Designing a small helical binder for DndE

The site on DNA sulfur modification protein DndE poses a problem of mixed chemistry. Its helices and loops present leucines, isoleucines and aromatic rings right beside arginines, a glutamate and exposed backbone, so a binder has to cover greasy surface without stranding polar groups. Nothing here has been tested at the bench: the structures and all effects on binding are a model's predictions.

Target sequence: MTLNKLHNTTIVSTELTHSRIKKLATKIGVSEDIISRLALGISIREGPVSDEWVPTKFNDEIIPESINSGKSLKGKTLFKNELALWMVLLSNKEGKMDSIEAARRKFILHWERGVEIITKEDNGEDWINLIASLYSPQDSQ

Starting binder, 78 residues: SGAREEIGKLFADIKDYAYSVNNVDSGAIAEILDLFARILTAIEIALESPDLDPEQERQLDKVIRSLEDRFKKLRRSQ

Predicted structure:
Amino acid sequence: MTLNKLHNTTIVSTELTHSRIKKLATKIGVSEDIISRLALGISIREGPVSDEWVPTKFNDEIIPESINSGKSLKGKTLFKNELALWMVLLSNKEGKMDSIEAARRKFILHWERGVEIITKEDNGEDWINLIASLYSPQDSQ
Amino acid sequence: SGAREEIGKLFADIKDYAYSVNNVDSGAIAEILDLFARILTAIEIALESPDLDPEQERQLDKVIRSLEDRFKKLRRSQ
Repeated sequence: MTLNKLHNTTIVSTELTHSRIKKLATKIGVSEDIISRLALGISIREGPVSDEWVPTKFNDEIIPESINSGKSLKGKTLFKNELALWMVLLSNKEGKMDSIEAARRKFILHWERGVEIITKEDNGEDWINLIASLYSPQDSQ
Repeated sequence: SGAREEIGKLFADIKDYAYSVNNVDSGAIAEILDLFARILTAIEIALESPDLDPEQERQLDKVIRSLEDRFKKLRRSQ
């Protein structure tokens, strides 16, 4: 698989995920690529994602009218210089990717599912503590 | 096994730091969160990838060293 192609590709989310990313980035005070990278890691750690997975809009969620497209994110921005390691991580959880298109689709699904996980778990607690707990390898209890 | 121990200690140190900070600026929050995102990648690789090729091992080692350096700089700036 030619990894350079993923760096040069653009992934595009749903409008719902775009709205969620913007709200999270604004609330925390960080850039949207950091939110996206956090989300990607959280979702892949959760395990495989169904090819049919779609985000679920919560009852009180409103997509602002200013959001009229999905979020576009370049692979270079998302993966930075660690794309090869992101591919190892994805393959560990999903199995070997048959193509760049398959990997791209799985990264989009994990991106959107990770954003939903963060959005769902946000209960007004301190964001650093929330994210630290979501990333914790807490299987030793 | 050495990498696993290094990453585990780094994660624990960053977690302890994150729980102890109050009134951090948005730059510090962004750095902590990006460190967590990158550490998750390193941790999962170290725990679940027994057969990395030499280039993948070099990249992982480079990431670990970069994360340690970034954390050291973060602690000094606070």

The binder lays its second helix across the site, flanked by its first and third. Each candidate makes one or more swaps in the binder and is compared with the parent, meaning the best design so far.

The first candidate, Ala37 to Glu, is predicted to bind worse. This alanine on the second helix sits against target Arg37 and Leu38, and with glutamate the model cannot place the binder reliably. Burying a charge beside the leucine probably costs more than the arginine can repay.

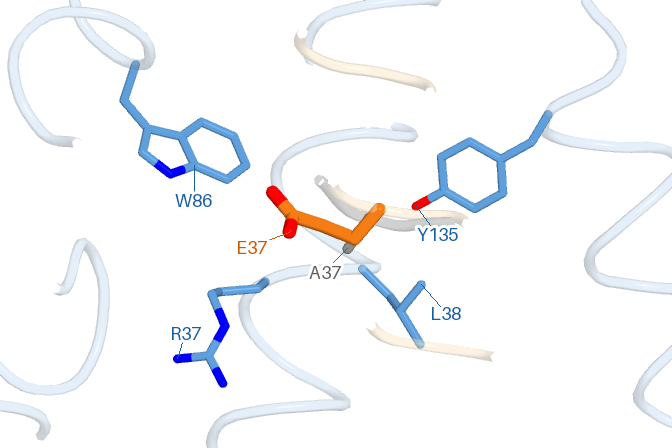
Ala37 to Glu near target Arg37, Leu38 and Trp86, with the old side chain gray, the new one orange and target residues blue. The close-ups each come from a single predicted structure, whose polar contacts are dashed; the text counts only contacts that most of the models share.

Ala30 to Glu, earlier on that helix, is predicted to diminish binding. The alanine rests on Val30 in a target loop. The variant's placement is again uncertain, so a poor fit between the long acid and that loop is only a guess.

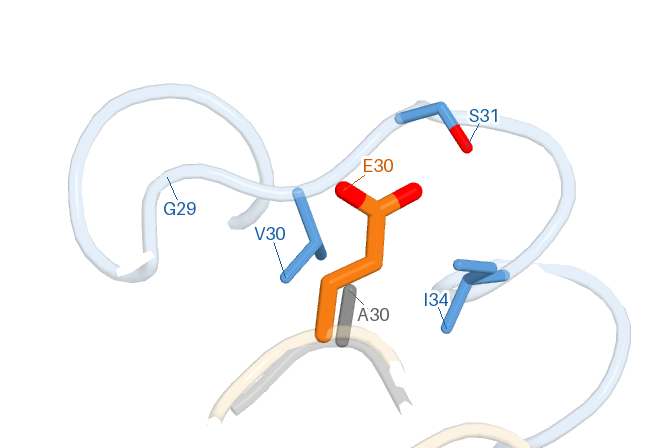
Ala30 to Glu, laid onto the parent's pose, near target Val30, Ser31 and Ile34.

Leu33 to Asp, Glu48 to Phe and Leu60 to Met together score far below the parent, and no dependable pose emerges. Leu33 nestles among target Val30, Leu38 and Ile131, Glu48 pairs with target Lys93, and Leu60 only grazes the target. An aspartate in that oily cluster is the likeliest culprit, though it is not tested alone.

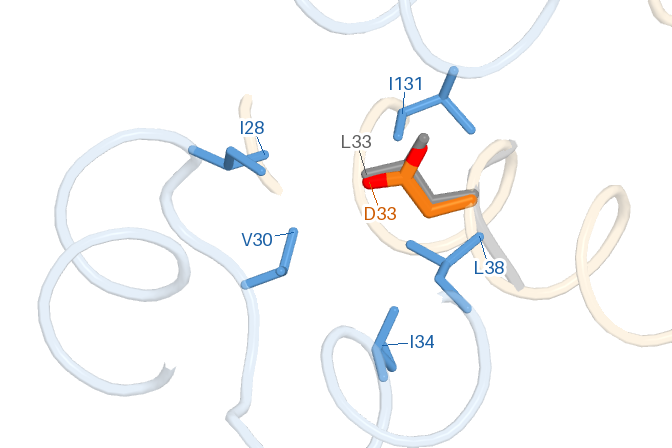
Leu33 to Asp, laid onto the parent's pose, among target Val30, Leu38 and Ile131.

With Ile29 to Arg, Leu40 to Asn and Thr41 to Leu, the design is predicted to bind more tightly. All lie on the second helix. Where Ile29 hardly reaches the target, arginine lies along target Ile28, Val30 and Trp127 and hydrogen bonds to the Ile28 backbone. Leu41 keeps the threonine's hold on target Leu85 and Leu89 and adds Glu82 and Trp86. Asn40 retains target Tyr135 but gives up the leucine's packing against Gly41 and Arg45. Fuller coverage at positions 29 and 41 may explain the gain, but the credit is shared. This becomes the parent.

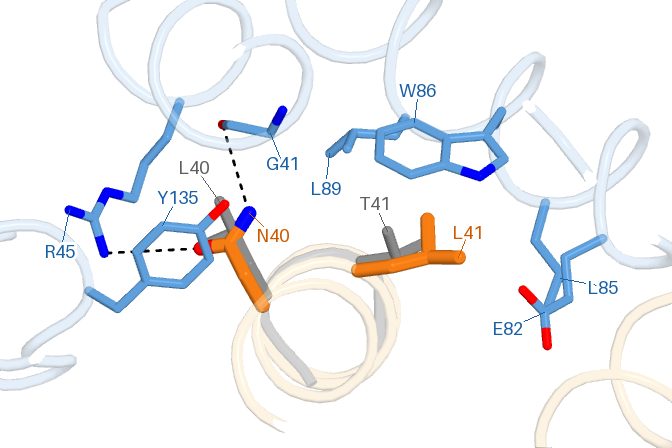
Thr41 to Leu and Leu40 to Asn, with target Arg45, Leu85, Trp86, Leu89 and Tyr135.

Ile45 to Leu is inferior by the score. The isoleucine, late in the second helix, meets target Leu85 and Val88, and leucine keeps both while adding Leu89. The contacts do not explain the loss, so Ile45 stays for reasons that remain unclear.

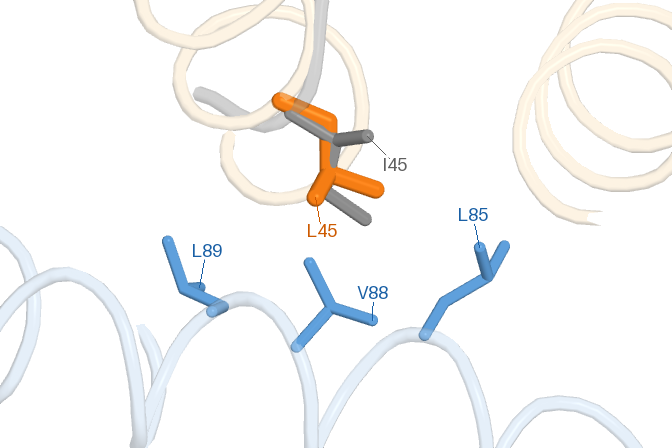
Ile45 to Leu against target Leu85, Val88 and Leu89.

Glu48 to Leu is predicted to boost binding and is carried forward. At this end of the second helix, a salt bridge to target Lys93 gives way to packing against target Asn92. Binder Ile45 also reaches target Leu89, while binder Ser49 loses its hydrogen bond to Asn92. An exposed ion pair competes with water and may be worth less than snug nonpolar contact.

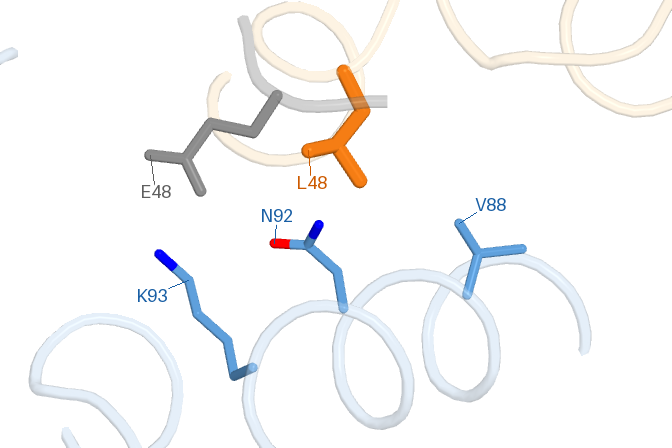
Glu48 to Leu beside target Val88, Asn92 and Lys93.

Phe11 to Ile plus Leu41 to Tyr is predicted to bind far more weakly. Phe11 reaches from the first helix to target Tyr135, Ser136 and Pro137, whereas isoleucine makes no lasting contact. Tyr41 gains a hydrogen bond to target Glu82 but loses Leu89. Either loss of packing could be responsible, and the pair is dropped.

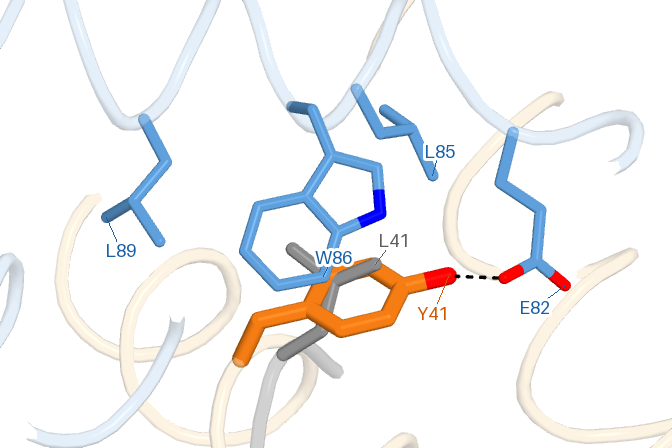
Leu41 to Tyr among target Glu82, Leu85, Trp86 and Leu89.

Combining Val24 to Ile, Phe36 to Leu and Asn40 to Asp makes the design less likely to bind, by the model. Ile24, in a binder loop, improves on a faint touch with target Trp127, and Leu36 adds target Tyr135 to Ile131. Asp40 forms a salt bridge with target Arg45, replacing the hydrogen bonds that Asn40 makes in this parent to Arg45 and the Gly41 backbone. Binder Phe11 and Lys15 also lose contacts, so the first helix may be loosened.

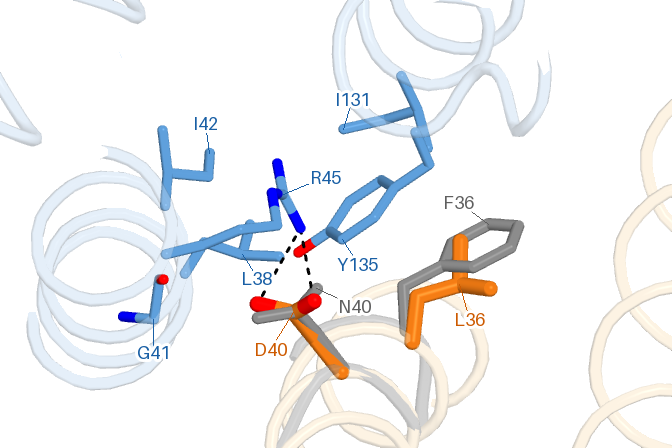
Asn40 to Asp and Phe36 to Leu, with target Gly41, Arg45, Ile131 and Tyr135.

Leu48 to Gln is predicted to bind worse. Glutamine touches target Lys93 as well as Asn92, and the hydrogen bond from binder Ser49 returns. However, binder Asp and Glu chemistry nearby is not spared: Glu44 loses its salt bridge to target Lys93, and Ile45 leaves target Leu89. Like the earlier glutamate, a polar side chain seems to seat this end less well than leucine.

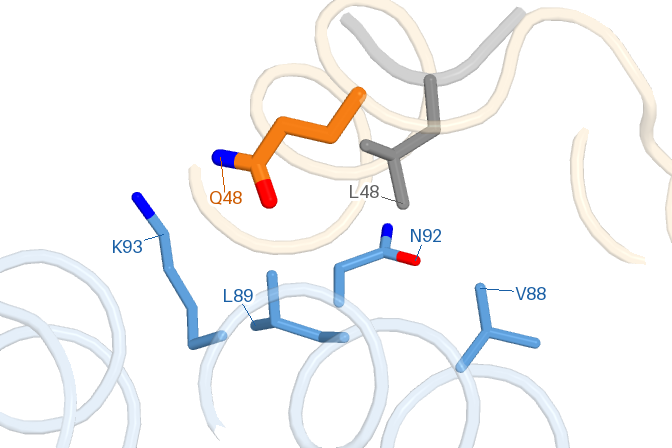
Leu48 to Gln near target Leu89, Asn92 and Lys93.

On the third helix, Gln59 to Lys is predicted to diminish binding. Lysine keeps the glutamine's contact with target Leu85 and adds Ala84. Its charge finds no partner there, which might outweigh the extra packing.

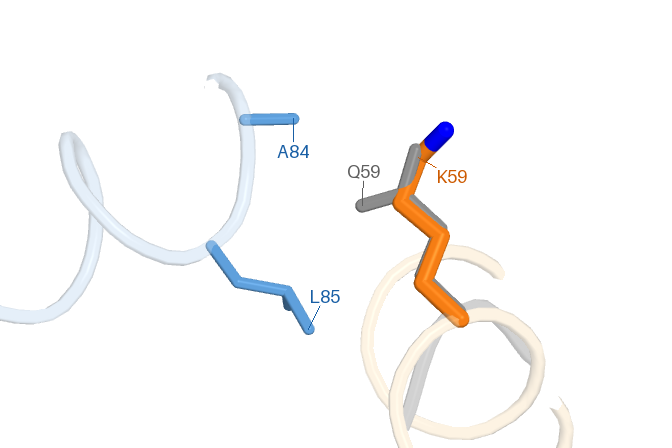
Gln59 to Lys beside target Ala84 and Leu85.

Ala30 to Asn is superior by the score and gives the next parent. Asparagine keeps the alanine's contact with target Val30, adds Ile34, and hydrogen bonds to both the backbone and side chain of Ser31. Farther along, binder Glu44 loses its salt bridge to target Arg45. Unlike glutamate, a short neutral amide can both donate and accept hydrogen bonds, which apparently suits this loop.

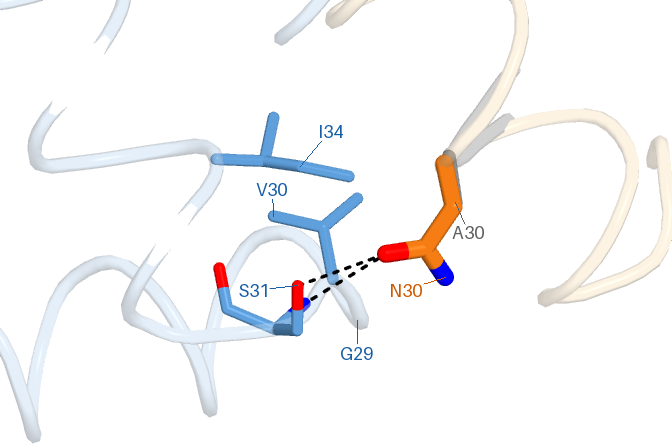
Ala30 to Asn with target Val30, Ser31 and Ile34.

Arg38 to Glu with Leu60 to Met is predicted to bind more weakly. Binder Arg38, midway along the second helix, pairs with target Glu82, though it lies near the like charge of target Arg37. Glutamate pairs with target Lys80 instead but faces repulsion from Glu82, and Met60 loses a marginal touch on target Leu85. The charge trade is mixed, and neither swap can be singled out.

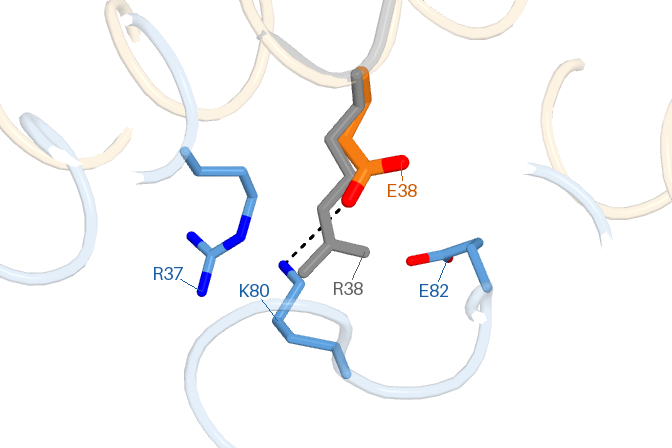
Arg38 to Glu among target Arg37, Lys80 and Glu82.

The model rates Phe36 to Arg less likely to bind. The ring, on the second helix, covers target Ile128 and Ile131, while arginine leaves both for Tyr135. Binder Asn40 also loses its bond to the target Gly41 backbone. Uncovering the isoleucines is a plausible cost.

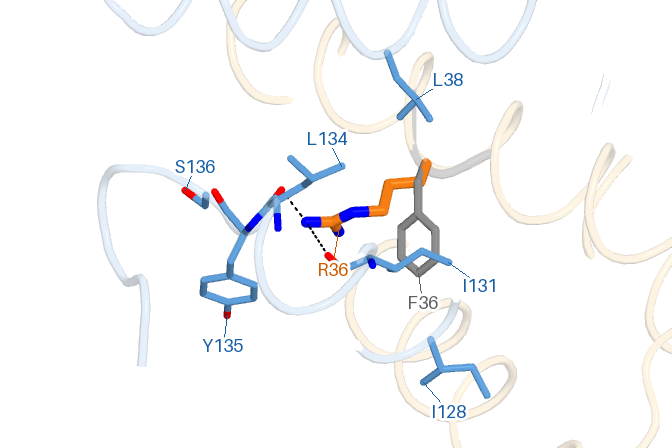
Phe36 to Arg near target Ile128, Ile131 and Tyr135.

Arg4 to Glu together with Glu44 to Asp is predicted to bind better, and both are kept. Position 4, on the first helix, stays clear of the target either way. The shorter acid at 44 still touches target Leu89 but moves its salt bridge from Lys93 to Arg45. That pairing may be better aligned, although the distant charge reversal could also contribute.

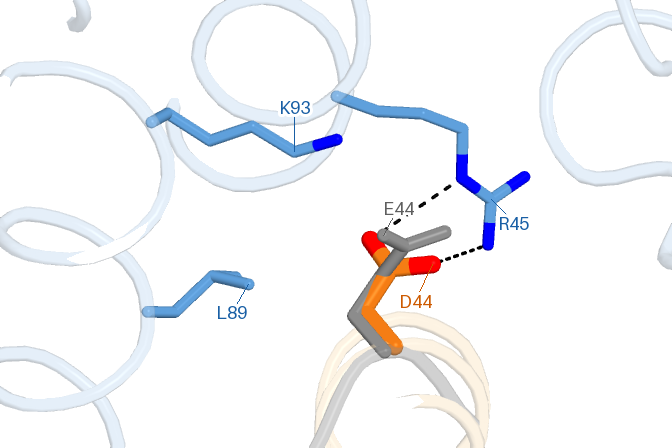
Glu44 to Asp with target Arg45, Leu89 and Lys93.

Ser26 to Lys leaves predicted binding about the same and is not kept. At the start of the second helix, the serine's hydrogen bond to the target Gly29 backbone is exchanged for packing against Gly29 and Val30, seemingly an even trade.

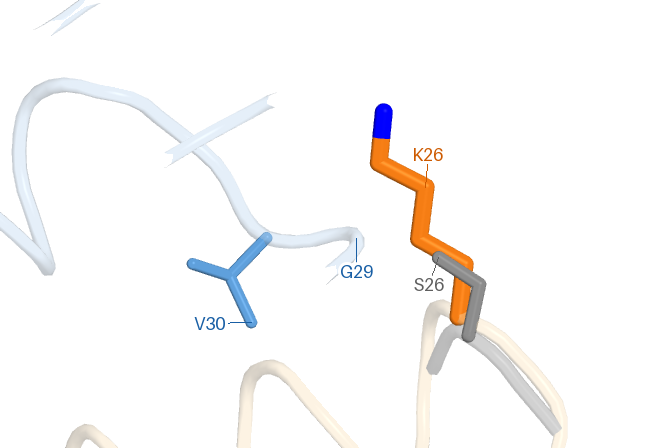
Ser26 to Lys beside target Gly29 and Val30.

Gln56 to Glu scores level with the parent, which stands. Both side chains lean from the third helix onto target Val88, so their similar shape probably matters more than charge.

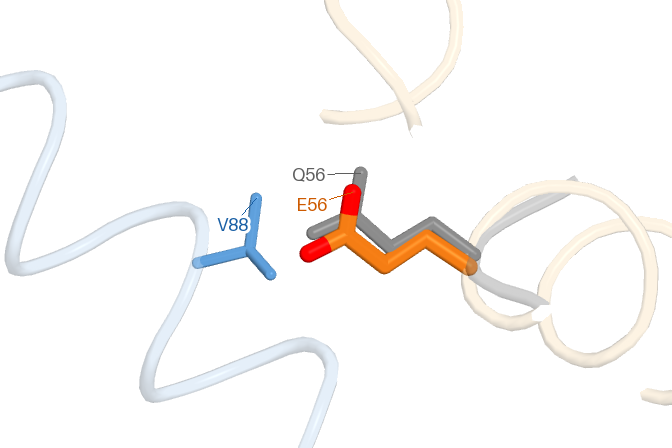
Gln56 to Glu against target Val88.

Tyr19 to Arg, Arg38 to Glu and Ile43 to Leu together make little predicted difference and are set aside. Arg19, on the first helix, largely loses the tyrosine's packing against target Ile128 and Asn129, along with its hydrogen bond. Glu38 again pairs with target Lys80 close to Glu82, and Leu43 leaves target Pro137 to brush Arg45. A new salt bridge from binder Asp34 to Lys80 may offset the losses. Evidently Glu38 does not always lower the score.

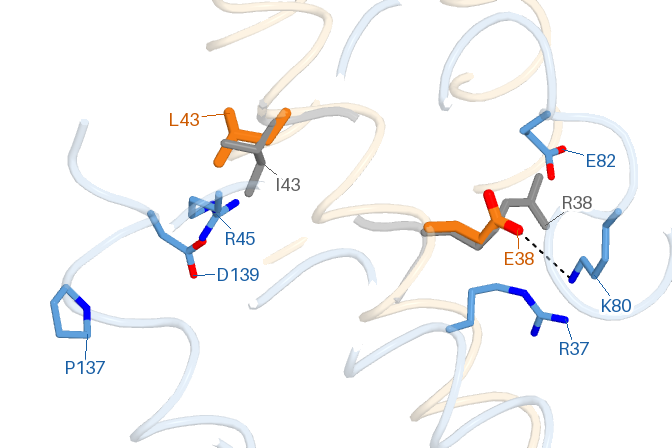
Arg38 to Glu and Ile43 to Leu, with target Arg45, Lys80, Glu82 and Pro137.

Val63 to Tyr is predicted to bind worse. From the third helix, valine touches target Glu82, and tyrosine adds Leu85. But binder Gln59 loses target Leu85 and binder Leu41 shifts from Glu82 toward Leu89, suggesting that the ring crowds its neighbors.

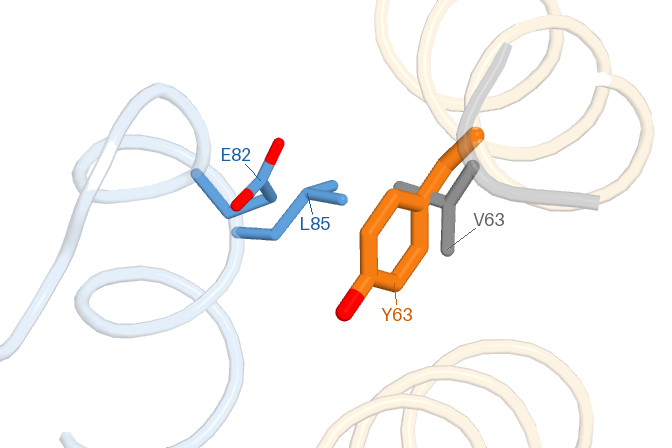
Val63 to Tyr beside target Glu82 and Leu85.

Phe11 to Tyr with Ala37 to Ile has no clear effect on predicted binding, so the parent remains. Tyr11 loses target Pro137 and only skims Tyr135, while Ile37 keeps target Arg37 and Leu38 and adds Trp86. The changes may cancel. Position 37 at least appears to have room for a larger nonpolar group.

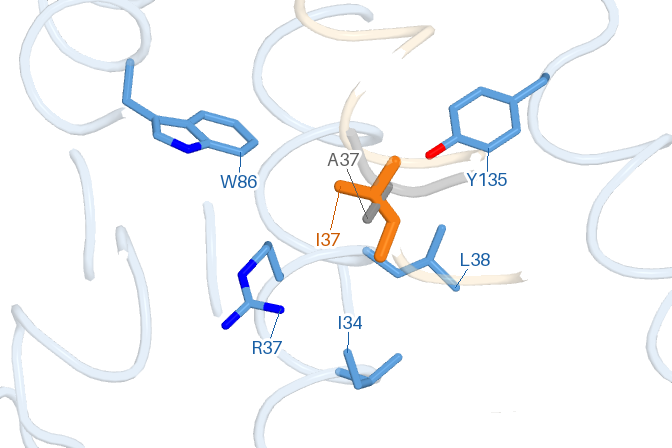
Ala37 to Ile among target Arg37, Leu38 and Trp86.

The best design overall carries Arg4 to Glu, Ile29 to Arg, Ala30 to Asn, Leu40 to Asn, Thr41 to Leu, Glu44 to Asp and Glu48 to Leu. It is predicted to bind far better than the start, and its interface is modelled with confidence.

Final binder: SGAEEEIGKLFADIKDYAYSVNNVDSGARNEILDLFARINLAIDIALLSPDLDPEQERQLDKVIRSLEDRFKKLRRSQ

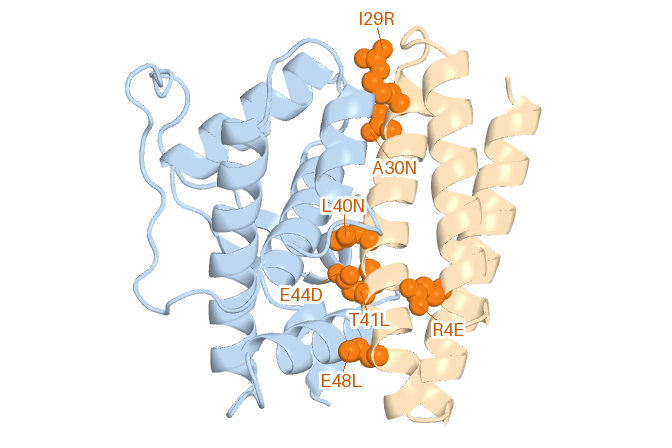
The final complex, with the target pale blue, the binder pale orange and side chains that differ from the start as orange spheres.

The predictions favor a binder whose second helix carries the interface with nonpolar side chains. That means Leu33 and Phe36 over the patch around target Ile131, an uncharged, nonpolar residue at 37, Leu41 and Ile45 along the target helix bearing Leu85 and Leu89, and Leu48 against target Asn92. Phe11 supports it by covering target Tyr135 and Pro137.

Polar groups are favored where they meet a matching partner: binder Asn30 at target Ser31 and, with less certainty because they arrive alongside other swaps, Arg29 at the target Ile28 backbone and Asn40 and Asp44 at target Arg45. Binder positions 26 and 56 look tolerant. The predictions argue against glutamate at 30 or 37, arginine at 36, glutamine at 48, lysine at 59, a bulky ring at 63 and, more tentatively, an acid at 33 or tyrosine at 41.